The target, L-rhamnose mutarotase from Actinomycetes: MNKYCFTLQLRPDRIDEYVRRHAQVWPEMLEALKASGWHNYSLHIRPDGLIVGYVEAADLEQAQAAMARTDVNRRWQHDMAPFFELEGVAPDEGFTLLTEIFDLDAQLHTPLDHTISTEG

The starting antibody Fv: VH: QVQLVQSGAEVKKPGASVKVSCKASGYDLYNSRIHWVRQAPGQGLEWMGRIAFQLGSIKYAPRLQDRVTMTRDTSTSTVYMELSSLRSEDTAVYYCARSKFFSMSGMAVWGQGTTVTVSS VL: DVVMTQSPLSLPVTLGQPASISCKSSQSNKDSDFVFEINWFQQRPGQSPRRLIYKDDERSSGVPDRFSGSGSGTDFTLKISRVEAEDVGVYYCMQQDFFIATFGQGTRLEIK

Predicted complex (target, then binder):
Amino acid sequence: MNKYCFTLQLRPDRIDEYVRRHAQVWPEMLEALKASGWHNYSLHIRPDGLIVGYVEAADLEQAQAAMARTDVNRRWQHDMAPFFELEGVAPDEGFTLLTEIFDLDAQLHTPLDHTISTEG
Amino acid sequence: QVQLVQSGAEVKKPGASVKVSCKASGYDLYNSRIHWVRQAPGQGLEWMGRIAFQLGSIKYAPRLQDRVTMTRDTSTSTVYMELSSLRSEDTAVYYCARSKFFSMSGMAVWGQGTTVTVSS
Amino acid sequence: DVVMTQSPLSLPVTLGQPASISCKSSQSNKDSDFVFEINWFQQRPGQSPRRLIYKDDERSSGVPDRFSGSGSGTDFTLKISRVEAEDVGVYYCMQQDFFIATFGQGTRLEIK
Repeated sequence: MNKYCFTLQLRPDRIDEYVRRHAQVWPEMLEALKASGWHNYSLHIRPDGLIVGYVEAADLEQAQAAMARTDVNRRWQHDMAPFFELEGVAPDEGFTLLTEIFDLDAQLHTPLDHTISTEG
Repeated sequence: QVQLVQSGAEVKKPGASVKVSCKASGYDLYNSRIHWVRQAPGQGLEWMGRIAFQLGSIKYAPRLQDRVTMTRDTSTSTVYMELSSLRSEDTAVYYCARSKFFSMSGMAVWGQGTTVTVSS
Repeated sequence: DVVMTQSPLSLPVTLGQPASISCKSSQSNKDSDFVFEINWFQQRPGQSPRRLIYKDDERSSGVPDRFSGSGSGTDFTLKISRVEAEDVGVYYCMQQDFFIATFGQGTRLEIK
């Protein structure tokens, strides 16, 4: 299971309503996410509207493709589009993937790492 | 301004290999899929495959999968396409093109093309 | 395997008149098993391809509004409302999903 972290920026004037919509996500949407292979999926938000998402999947691209085949995701993305300034891009296509720079368990279970000496 | 700059023209003999590079300028490729597309003289565009830069995942066109290899160097924001066992029909202009990682629609940015000539 | 079929393959057009290019997919985007989007490209002589349309009907930045895309299911169309001299070139449709892309054969647009 691989870990992924991503970001997306909300319109500043739509933050409160976006948060309210996520307090009770459609049951069909929840089932589609689970069936499509998304695990431990959470969204986090800064006061300025920056969303940080975290999710685990065995294969991110396959999980994304599986969601794209569902009617509920098309309806959800259409309903969510007004919260973003994305010019013809669905919200789930507007994410920016972040680079993982540290994984505790990987380092605990991996043989010795090569250390580069630096002065300073 | 995102630009893709490709390596220079190549002249090869049948049976040789060619390796073409594609480097981002003014933007990194972390949130990108890089596609390779070729065009034989007087012919249309042929998709060869793509690489998801950050993940390293690759899809090849089935007709070429036995001869094409795509790799990337994350430290230099560069992608490579290598075509082996060259034939005269591989004479073409080879393009790289960028899509955003989460977007289905892409290839908004194209390299300048690399002419590969295969002749005895 | 996806096949994209363009028609016509050659399109002579009088300057200032409309032009229409058809593209047919071997798959339907109304079938829930197939999720893809159509893109349209222009290739002027001696140049790299330039994207005109993405997501079936969205114009790329800097593309004049005389270009429009439409369609659904298996049938997709690129229209040019008034052809200008700079529009000479070859036009390609492309079907794309998250994994692969497939181009049509191209349509050569010429001023007659």

The site spans a target helix carrying L60 to R69 and a mostly looped stretch from E87 to T99, mixing the acids E61 and E93 with nonpolar residues such as L97. Binder residues are marked heavy or light and numbered sequentially along each chain; unmarked residues are the target's.

At the start, heavy R33, R50 and S57 make polar contacts with E61, while heavy N31, Q54, F101 and F102 gather around L97. Light V35, F98 and F99 lie along the helix. Light K55 forms a salt bridge with E93, which also has the like-charged light E37 nearby. All structures and effects on binding here are computed, and none has been tested by experiment. Each trial edits the template, meaning the best design so far.

Q: What happens with heavy R33Y/F102L and light V35P/D56E, spread over four CDR loops?

A: The design ranks far lower than the template. Heavy R33 pairs with E61 in the template, heavy F102 rests against Q64, E93, F95 and L97, and light V35 meets A68 and R69; light D56 has no consistent partner. The edited antibody cannot be placed reliably, so no single edit can be blamed.

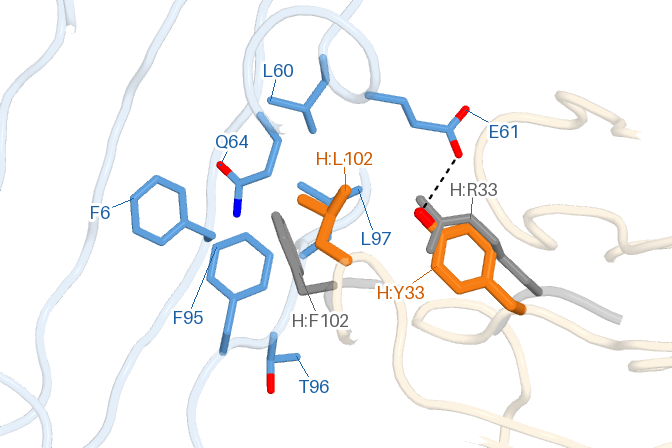
Heavy F102L/R33Y near target E61, Q64, F95 and L97, with old side chains gray, new ones orange and target residues blue. Only one of the repeated predictions is pictured each time, with dashes for its possible hydrogen bonds; the text counts only contacts that most of the models share.

Q: How does heavy L55D/F101L/F102P fare alongside the framework edit light Y54M?

A: It is strongly disfavored by the calculation. The edits replace heavy L55, which sits against Y4 and E61, both CDR-H3 rings on L97, and a light tyrosine grazing E87 and G88. An aspartate near E61 could be repelled, and proline could distort the loop, but without a dependable bound structure these remain guesses.

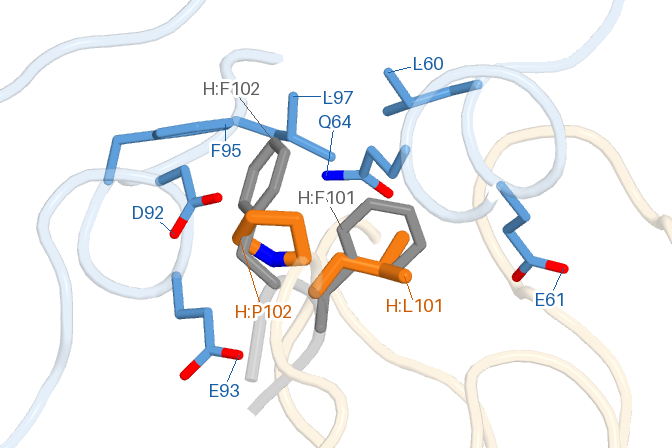
Heavy F102P/F101L with target L60, E61, Q64, E93, F95 and L97.

Q: What does heavy M104R do in CDR-H3?

A: It comes out far ahead in the prediction and becomes the template. Methionine only brushes E93, whereas arginine makes a salt bridge and a backbone hydrogen bond with it. Light K55 gives up its own bridge to E93, while light F98 gains contact with that residue and heavy F102 with L60. The likely benefit is a long, positively charged side chain well placed to hold the acid.

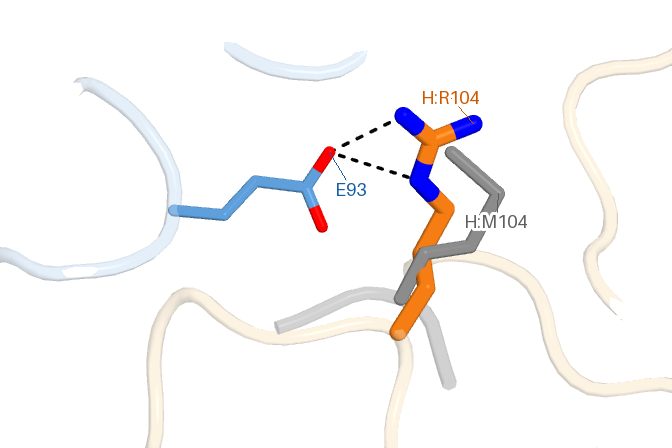
Heavy M104R beside target E93.

Q: What follows from heavy Y30F/S103P/R104K with light E58I?

A: The combination underperforms badly in silico, and its position on the target is uncertain. Of the replaced residues, only heavy R104 is closely engaged, through E93; the others skim the surface. Lysine keeps the charge but lacks arginine's broad hydrogen-bonding group, and a neighboring proline could reshape CDR-H3. Neither effect is isolated here.

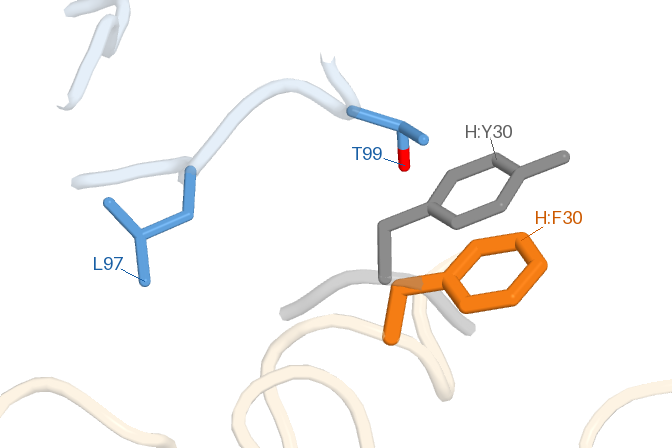
Heavy Y30F near target L97 and T99.

Q: How about heavy R33Y/F101L/F102L with light E37Y in CDR-L1?

A: This design ranks higher, and all four edits enter the template. Heavy Y33 holds E61 by a hydrogen bond in place of the salt bridge. Heavy L101 keeps L97 but leaves L60 and E61. Heavy L102 trades L60, E93, F95 and L97 for packing against E61 and Q64, retaining its backbone bond to Q64. Heavy K100 now reaches G94 and the F95 backbone, and heavy L55 reaches L97.

Light Y37 hardly meets E93, but removing a negative charge there plausibly relieves repulsion. The credit belongs to the group. Heavy R33Y/F102L was also in the first trial, so a losing combination need not rule out its members.

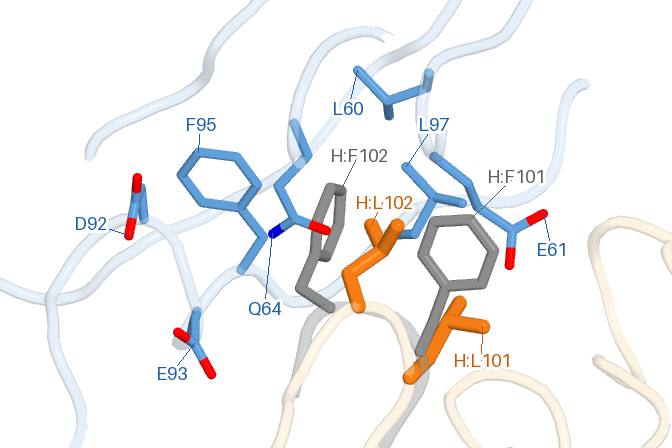
Heavy F102L/F101L among target L60, E61, Q64, E93, F95 and L97.

Q: What is the effect of heavy Y30L in CDR-H1?

A: The ranking is about level, so the template stays. Tyrosine and leucine both just graze T99, suggesting that the ring contributes little at this edge of the site.

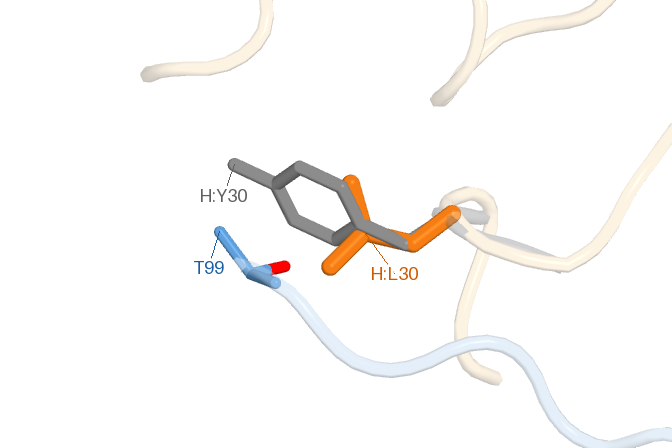
Heavy Y30L next to target T99.

Q: And light Y54W, in the framework?

A: The calculation has no real preference, and tyrosine is kept. Its hydrogen bond to the E87 backbone gives way to tryptophan lying across E87, G88 and V89, while heavy Q54 loses its bond to the L98 backbone. The added packing may roughly offset the lost bonds.

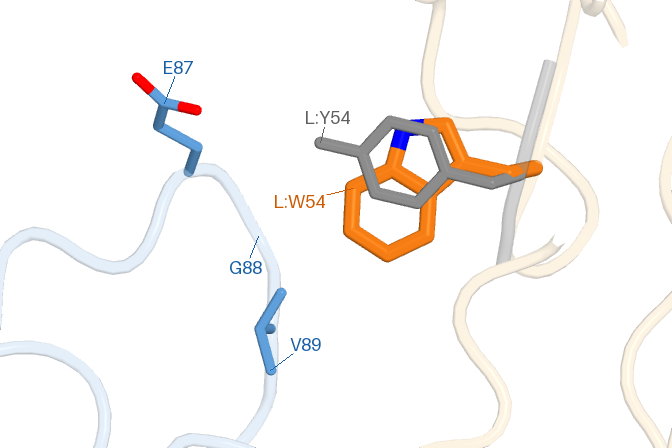
Light Y54W with target E87, G88 and V89.

Q: Where does heavy K100T, in CDR-H3, leave the design?

A: By the model, it is much less likely to bind. Lysine lies against G94 and donates a hydrogen bond to the F95 backbone. Threonine loses both and only skims E93, and heavy N31 stops packing against L97. The short, branched side chain apparently cannot span the distance to the target loop.

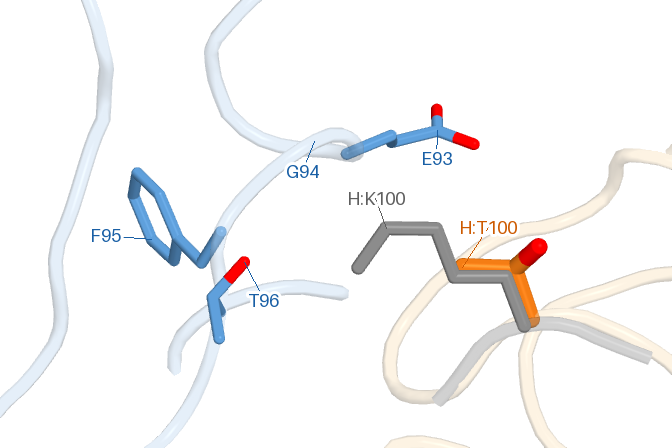
Heavy K100T near target E93, G94, F95 and T96.

Q: What comes of heavy Q54L in CDR-H2?

A: It performs about equally in silico and is not adopted. Leucine stays on L97 but cannot make glutamine's hydrogen bonds to T99 and the L98 backbone. Heavy L102 also picks up L97, so either those bonds are worth little or nonpolar contact compensates.

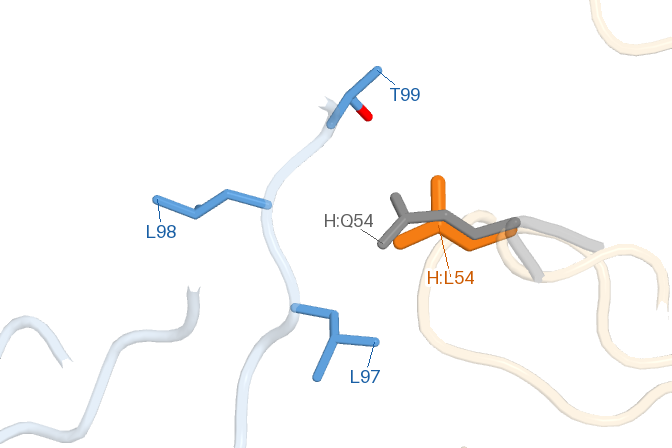
Heavy Q54L beside target L97, L98 and T99.

Q: How does heavy S57P/L102N/S103G with light E58S compare?

A: It falls far behind in the prediction, with no trustworthy bound arrangement. In the template, heavy S57 and S103 hydrogen-bond to E61 and E93 respectively, heavy L102 rests on E61 and Q64, and light E58 meets G88. Removing hydroxyls from both acids while changing loop flexibility could be costly, though the causes cannot be separated.

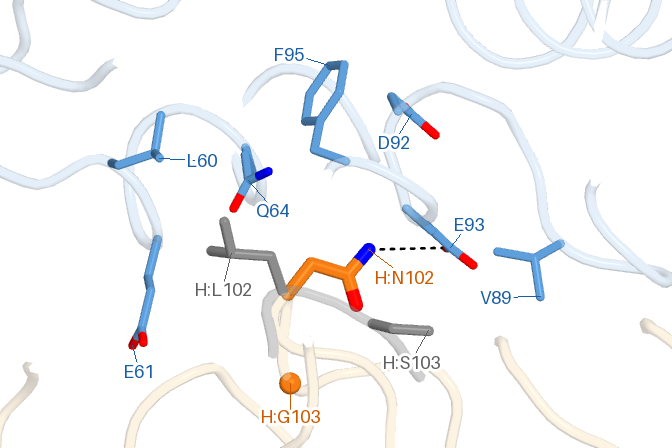
Heavy L102N/S103G with target E61, Q64, V89 and E93.

Q: What does light V35P, in CDR-L1, do on its own?

A: The design ranks about the same, and valine stays. Proline covers A68 and R69 just as valine does, so this spot seems to accept a compact ring. That makes the edit an unlikely sole cause of the first trial's drop, although the template has since changed.

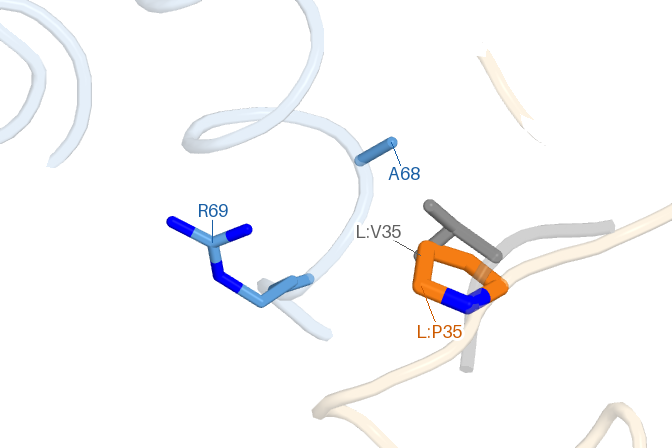
Light V35P against target A68 and R69.

Q: What happens when heavy Q54L/S103H/S105F joins light F98L in CDR-L3?

A: The calculation disfavors the set by a wide margin. Heavy L54 again keeps only L97. Heavy H103 abandons serine's bond to E93 and settles on V89, as does heavy F105, whose predecessor scarcely reaches it. Light L98 keeps A65 and adds E61, but loses Q64, A68 and E93.

The neighbors shift too: heavy K100 leaves G94, heavy L102 moves from E61 to E93 and F95 and loses its backbone bond to Q64, and heavy R104 gains a bond to Q64. Added bulk in CDR-H3 and the missing light-chain ring may together disturb the fit, despite the new contacts.

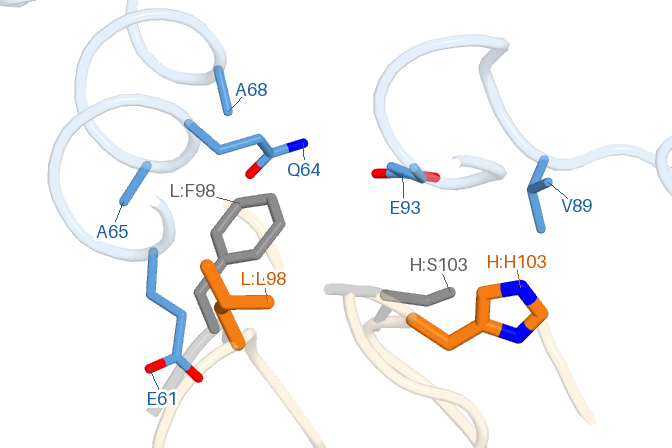
Light F98L and heavy S103H among target E61, Q64, A65, A68, V89 and E93.

Q: How does heavy Q54R/S57N/L101I fare with light F99V?

A: It underperforms the template in silico. Heavy R54 retains only the bond to T99, heavy N57 still bonds to E61, and heavy I101 stays on L97. Light V99 has no lasting contact where phenylalanine covers E61, Q62 and A65, and heavy L55 comes away from E61. Thinner coverage of the helix is a plausible cause, but it is not tested alone.

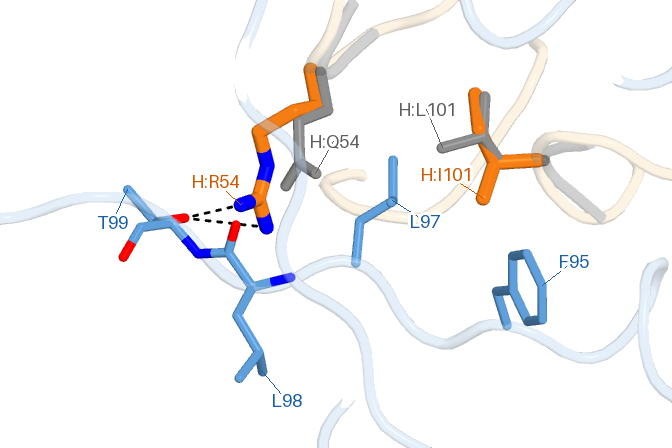
Heavy Q54R/L101I near target F95, L97, L98 and T99.

Q: What about heavy Y33D in CDR-H1?

A: The design is less likely to bind, by the model. Tyrosine's hydrogen bond to E61 is replaced by a negative charge close to that acid. Repulsion and the lost bond probably outweigh a new contact between heavy L102 and target L60.

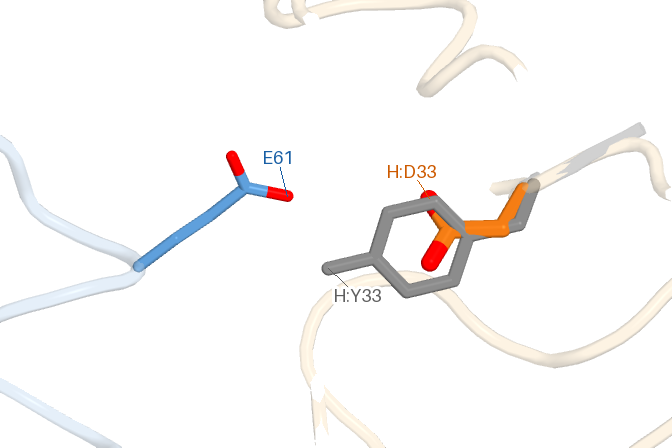
Heavy Y33D beside target E61.

Q: How does light V35I compare?

A: It comes out roughly even in the prediction, leaving the template unchanged. Isoleucine keeps A68 and R69 and extends to A65, but the extra contact brings no evident gain.

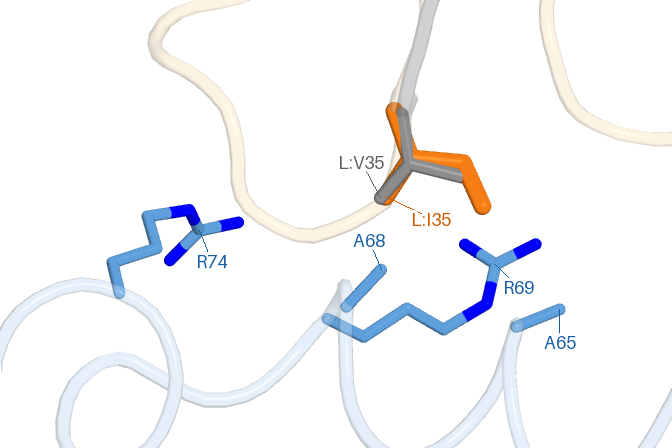
Light V35I with target A65, A68, R69 and R74.

The best design carries heavy R33Y/F101L/F102L/M104R and light E37Y. It ranks far higher than the start, and its interface is predicted with confidence.

Its sequence: VH: QVQLVQSGAEVKKPGASVKVSCKASGYDLYNSYIHWVRQAPGQGLEWMGRIAFQLGSIKYAPRLQDRVTMTRDTSTSTVYMELSSLRSEDTAVYYCARSKLLSRSGMAVWGQGTTVTVSS VL: DVVMTQSPLSLPVTLGQPASISCKSSQSNKDSDFVFYINWFQQRPGQSPRRLIYKDDERSSGVPDRFSGSGSGTDFTLKISRVEAEDVGVYYCMQQDFFIATFGQGTRLEIK

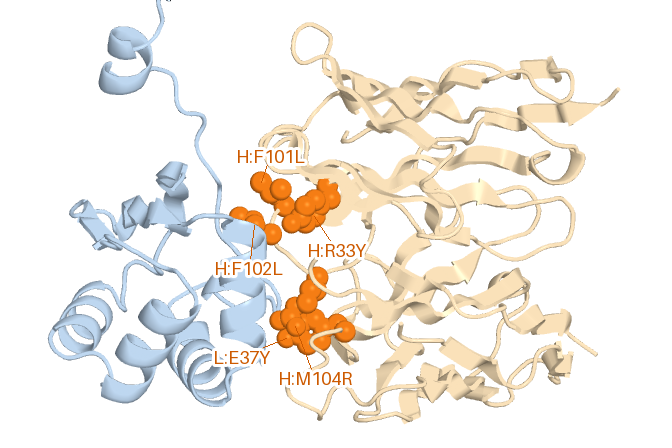
The whole final complex, with the target pale blue, the binder pale orange and side chains that differ from the start as orange spheres.

The predictions favor a binder that meets both target acids with positive charges or hydrogen-bond donors. The clearest single-edit evidence lies in CDR-H3: arginine at heavy 104 for E93, and a long lysine at heavy 100 for G94 and the F95 backbone. Heavy S103 adds a bond to E93, while heavy Y33, R50 and S57 surround E61.

Around these polar contacts, the favored design covers L97 with heavy N31, Q54, L55 and L101, and the helix with heavy L102 and the rings of light F98 and F99. Support for those rings, the CDR-H3 leucines and a neutral light 37 comes only from combined edits. There is more freedom elsewhere: heavy 30 and 54 accept leucine, light 54 tryptophan, and light 35 proline or isoleucine.

The predictions argue against placing an acid beside E61 or shortening heavy K100 to threonine. More tentatively, they disfavor proline in CDR-H3, bulky side chains at heavy 103 and 105, and smaller replacements for the CDR-L3 phenylalanines.